Interviewer: The target is the transcriptional regulator MraZ from Natranaerobius thermophilus.

Target sequence: MFMGEFRHSLDSKGRVIVPAKFRKGLGDNFVATRGLDNCIFVYPMNEWKVLEEKIRQLPLTKSDARAFSRFFLSGASECELDKQGRISLPSNLRDYAALQKDVVIIGVSNRVEIWSQEKWDNYQQQAESSFENIAEEIVDFDI

Starting binder: SAAQEAVRRERKAQFKALFELLERNAGDPEEVEEIFDQHRRVRDISRARMREVERREEAERRAQ

All structures and effects discussed here are computed predictions about the interface, not measurements.

What happens on changing the binder's arginine 40 to asparagine?

Designer: Predicted binding is weaker. Arg40, in helix 2, only grazes the target's Asp64, which hardly explains the loss, and the mutant cannot be placed reliably on the target.

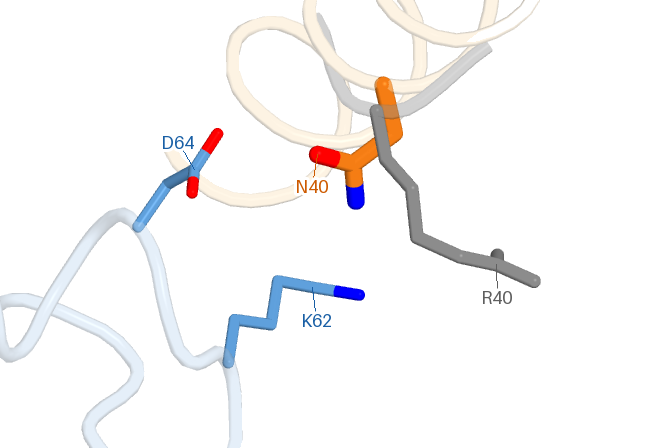
Arginine 40 to asparagine near target Lys62 and Asp64, with the old side chain gray, the new one orange and target residues blue. These views use one predicted model apiece and draw its polar contacts as dashes; the discussion ignores those that don't recur across predictions.

Interviewer: And lysine 16 to histidine, in helix 1?

Designer: This is predicted to be tolerated, without gain, so lysine stays. Both residues lie against the target's Leu36, and a hydrogen bond to its Asp37 replaces the salt bridge, apparently a fair exchange.

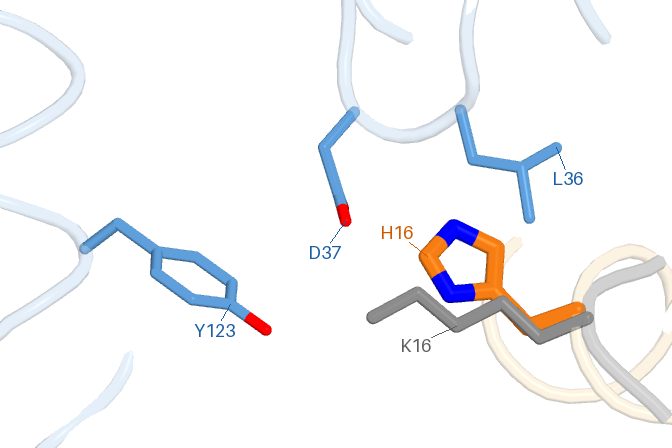
Lysine 16 to histidine, with target Leu36, Asp37 and Tyr123.

Interviewer: What about phenylalanine 19 to tyrosine, in the same helix?

Designer: Predicted affinity is essentially unchanged, and phenylalanine is kept. Either ring nestles among the target's Leu36, Phe41, Phe68 and Phe72. The hydroxyl adds a hydrogen bond to target Tyr43, which may only repay the cost of taking it out of water.

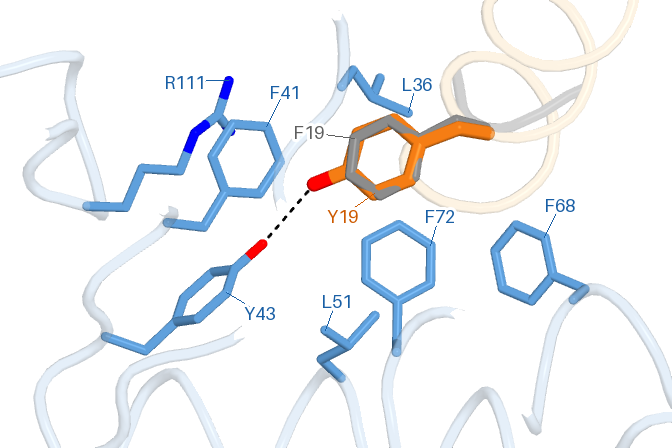
Phenylalanine 19 to tyrosine, with target Leu36, Phe41, Tyr43, Phe68 and Phe72.

Interviewer: How does arginine 11 to phenylalanine fare?

Designer: It is a poorer predicted binder. Arg11, in helix 1, has no lasting contact with the target and the mutant's placement is uncertain, so the cause is unclear.

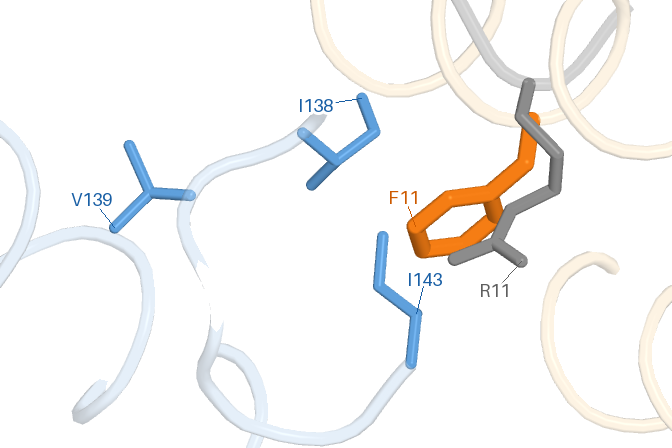
Arginine 11 to phenylalanine, with target Ile138, Val139 and Ile143.

Interviewer: Phenylalanine 19 to glutamine?

Designer: The mutation is predicted to destabilize the complex. No dependable arrangement emerges, but a polar amide is probably a poor substitute for a ring surrounded by hydrophobic target residues.

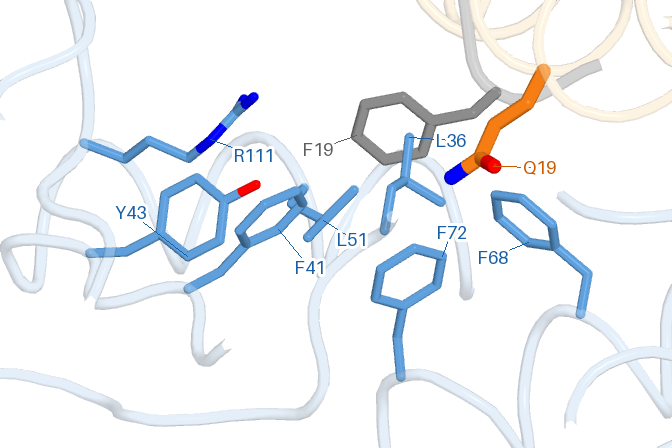
Phenylalanine 19 to glutamine, overlaid on the earlier design's pose, with target Leu36, Phe41, Phe68 and Phe72.

Interviewer: In helix 2, what does aspartate 37 to glutamine do?

Designer: Predicted affinity decreases. The binder's Asp37 forms a salt bridge with the target's Lys62. The mutant's contacts are uncertain, though losing the negative charge is a plausible cause.

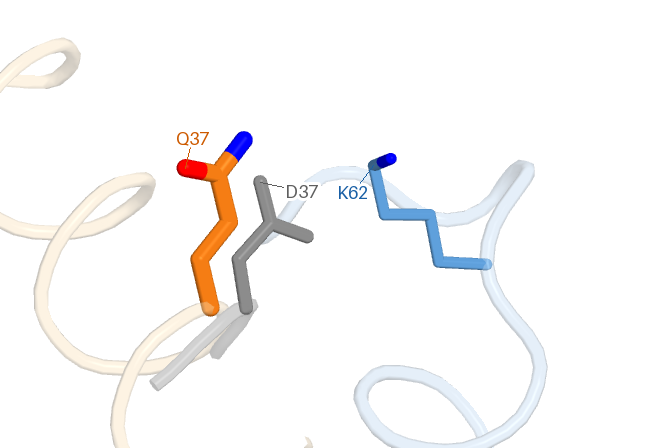
Aspartate 37 to glutamine, with target Lys62.

Interviewer: And isoleucine 45 to glutamate?

Designer: Predicted binding is stronger, making this the best design so far. Neither residue contacts the target consistently, so the interface offers no explanation. Glutamate may simply suit this part of helix 2 better. Glu45 is carried forward.

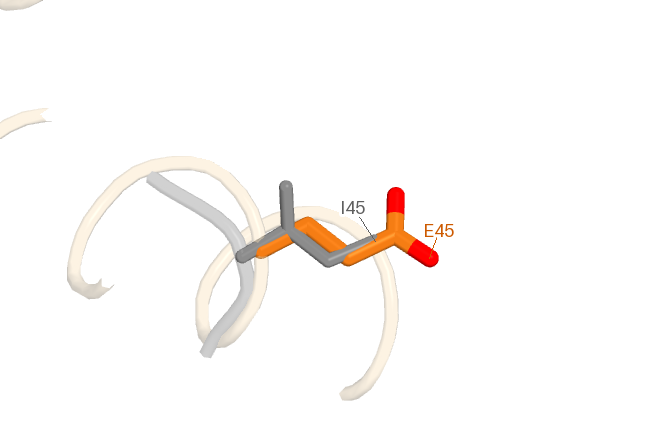
Isoleucine 45 to glutamate, with no target residue near enough to draw.

Interviewer: What comes of glutamate 23 to phenylalanine, in helix 1?

Designer: It is predicted to be damaging. Glu23 has a salt bridge with the target's Arg111 and a backbone hydrogen bond to its Lys54. Phenylalanine trades these for packing against target Leu51, Lys54 and Phe68. The binder's His39 gains a hydrogen bond to target Asp64, while its Phe36 loses touch with Phe68. The new packing seemingly fails to cover the losses.

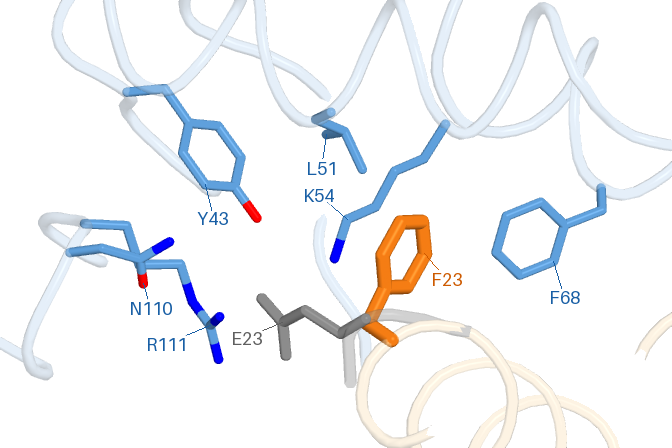
Glutamate 23 to phenylalanine, with target Leu51, Lys54, Phe68 and Arg111.

Interviewer: How about phenylalanine 19 to leucine?

Designer: Predicted affinity decreases sharply, and the mutant has no trustworthy position on the target. With tyrosine tolerated and both glutamine and leucine disfavored, the site by target Phe41, Phe68 and Phe72 seems to want an aromatic ring, beyond mere hydrophobicity.

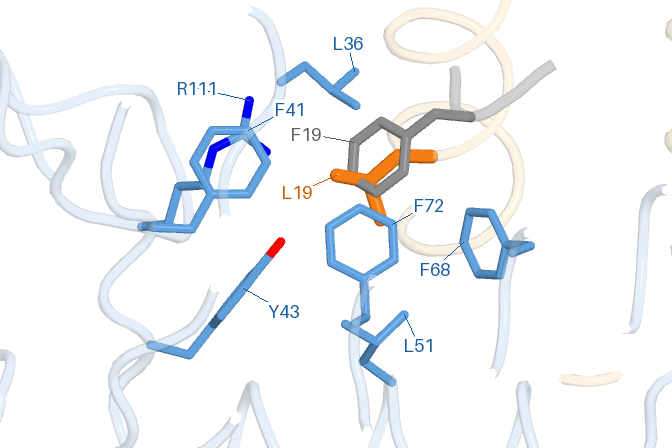
Phenylalanine 19 to leucine, with target Leu36, Phe41, Phe68 and Phe72.

Interviewer: Phenylalanine 36 to methionine?

Designer: That is a much poorer predicted binder. From helix 2, Phe36 covers the target's Leu58, Pro59, Asp64, Ala65 and Phe68. How the mutant docks is unresolved, but a slender, flexible chain probably cannot replace that broad face.

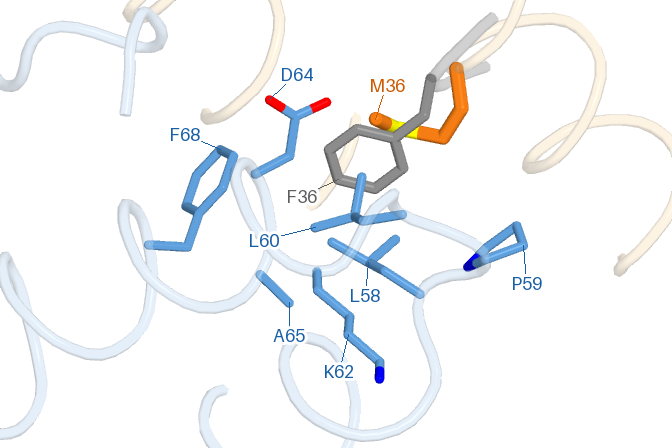
Phenylalanine 36 to methionine, with target Leu58, Pro59, Asp64, Ala65 and Phe68.

Interviewer: And phenylalanine 15 to leucine, in helix 1?

Designer: It is predicted to destabilize the complex severely. Phe15 rests against the target's Leu36, Phe68, Phe71 and Ile143. Leucine presumably fills this space less well, although the mutant gives no reliable complex to inspect.

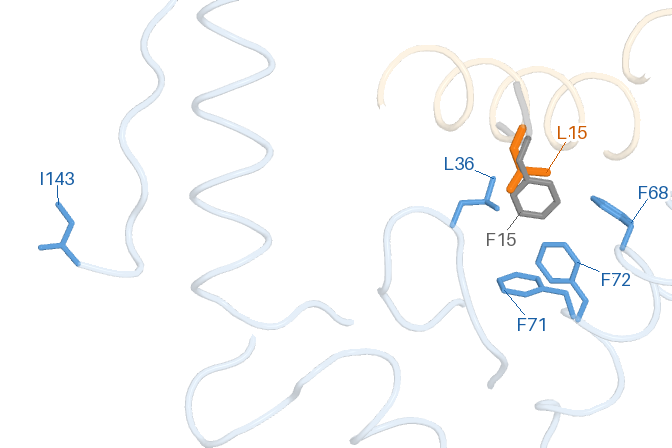
Phenylalanine 15 to leucine, with target Leu36, Phe68, Phe71 and Ile143.

Interviewer: What does glutamate 23 to methionine do?

Designer: Predicted affinity increases greatly, so Met23 joins Glu45 in the best design so far. Like phenylalanine, methionine gives up the salt bridge with target Arg111 and meets Leu51, Lys54 and Phe68, but it keeps the backbone hydrogen bond to Lys54. Its flexibility may allow a fit that a rigid ring cannot manage.

Elsewhere, the binder's Ala26 now touches target Lys54, its Phe36 exchanges contact with Phe68 for Lys62, and its His39 stops packing against Asp64.

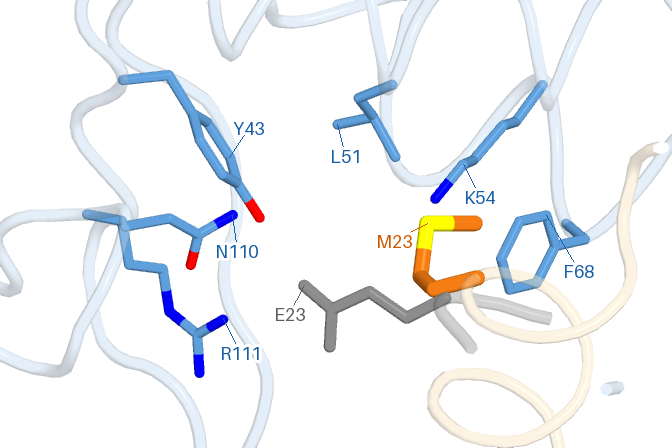
Glutamate 23 to methionine, with target Leu51, Lys54, Phe68 and Arg111.

Interviewer: Leucine 18 to lysine, also in helix 1?

Designer: Predicted binding is far weaker. Leu18 leans on the target's Phe68. The mutant's geometry is in doubt, but a charge beside that hydrophobic patch is likely to be costly.

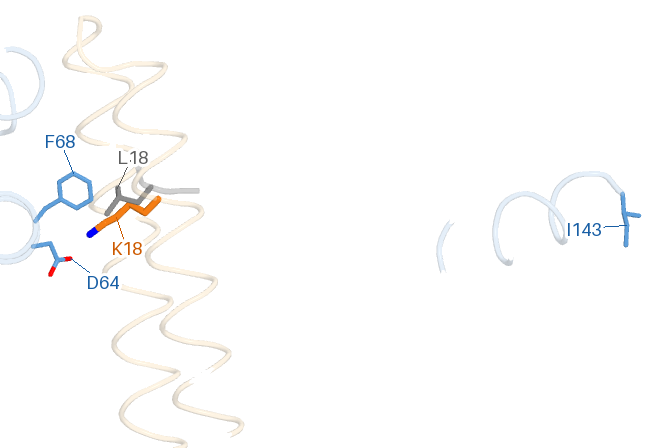
Leucine 18 to lysine, with target Asp64, Phe68 and Ile143.

Interviewer: How does phenylalanine 15 to asparagine compare?

Designer: It is a poorer predicted binder than the best design so far. Where Phe15 contacts the target's Leu36, Phe68, Phe71 and Phe72, asparagine only brushes Leu36, and the binder shifts. Its Lys16, Leu18 and Leu22 lose packing against target Asp37, Phe68 and Leu58, respectively.

In return, binder Lys16 hydrogen-bonds to target Tyr123, binder Gly27 makes a backbone hydrogen bond to target Gln57, and binder Val32 meets Leu58. These may partly offset losing the ring.

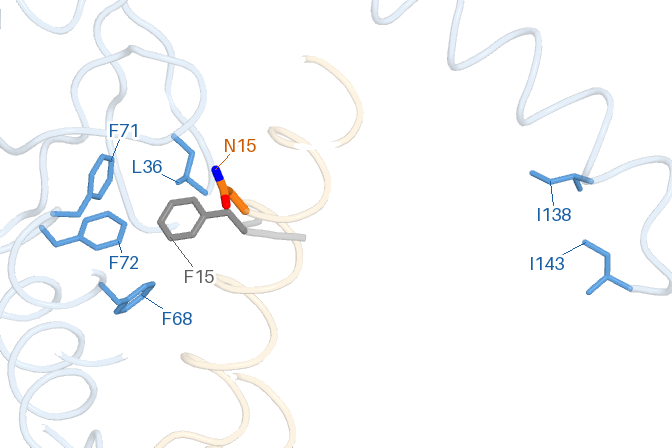
Phenylalanine 15 to asparagine, with target Leu36, Phe68, Phe71 and Phe72.

Interviewer: What about arginine 43 to lysine, in helix 2?

Designer: The mutation is predicted to be advantageous, and it is kept. Lysine preserves the salt bridge with the target's Asp64 and adds one with Asp142. It also lies against target Asp142 and Ile143 and hydrogen-bonds to their backbone. The binder's His39 regains contact with Asp64, while its Arg40 forms a salt bridge there and a hydrogen bond to target Ser63. Since the charge is unchanged, the gain may come from lysine's smaller tip fitting better.

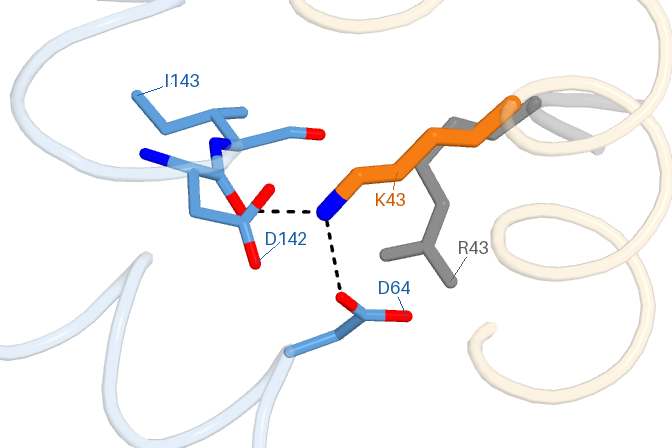
Arginine 43 to lysine, with target Asp64, Asp142 and Ile143.

Interviewer: On this background, what does phenylalanine 15 to leucine do?

Designer: It is again predicted to be highly damaging, with no credible docking. Here Phe15 touches the target's Leu36, Phe68, Phe71, Phe72 and Ile143, and gains elsewhere apparently cannot make up for its loss.

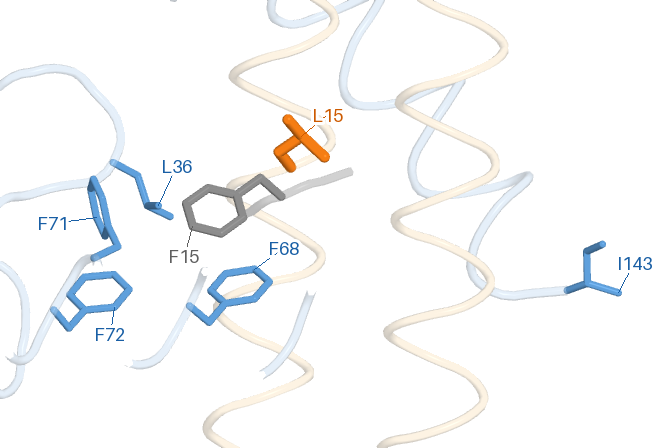
Phenylalanine 15 to leucine, with target Leu36, Phe68, Phe71, Phe72 and Ile143.

Interviewer: Which design is best overall?

Designer: The one combining isoleucine 45 to glutamate, glutamate 23 to methionine and arginine 43 to lysine. Its predicted binding is far stronger than the starting design's, and its interface is modelled with confidence.

Final sequence: SAAQEAVRRERKAQFKALFELLMRNAGDPEEVEEIFDQHRRVKDESRARMREVERREEAERRAQ

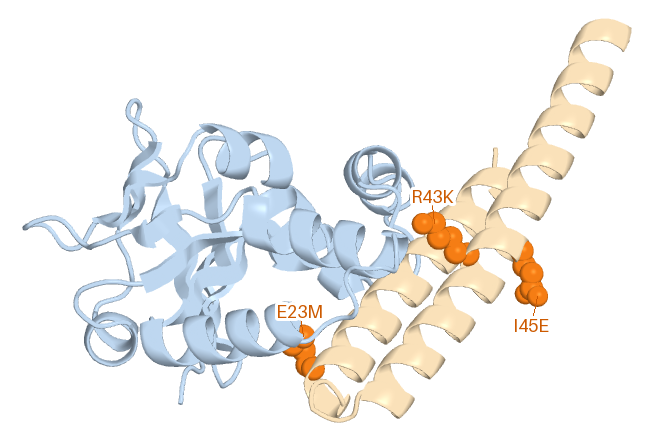
The whole final complex, with the target pale blue, the binder pale orange and side chains that differ from the start as orange spheres.

Interviewer: So what does this target want from a binder?

Designer: The predictions favor a hydrophobic center built on aromatic rings. Binder Phe15 and Phe19 face the target's Leu36, Phe68 and Phe72, with tyrosine acceptable at 19, while binder Phe36 covers the region around target Leu58 and Pro59. Leucine at 18 and a flexible methionine at 23 extend that center.

Around it, they favor complementary charges: binder Asp37 opposite target Lys62, binder Arg40 and Lys43 toward target Asp64, and Lys43 also reaching Asp142. Lysine or histidine at 16 can partner the target's Asp37. Away from steady contacts, glutamate is preferred to isoleucine at 45, and arginine to phenylalanine at 11.

The predictions argue against removing the rings at 15, 19 or 36, even for other hydrophobic side chains, and against lysine at 18, phenylalanine at 23, or neutral amides in place of the binder's charges at 37 and 40.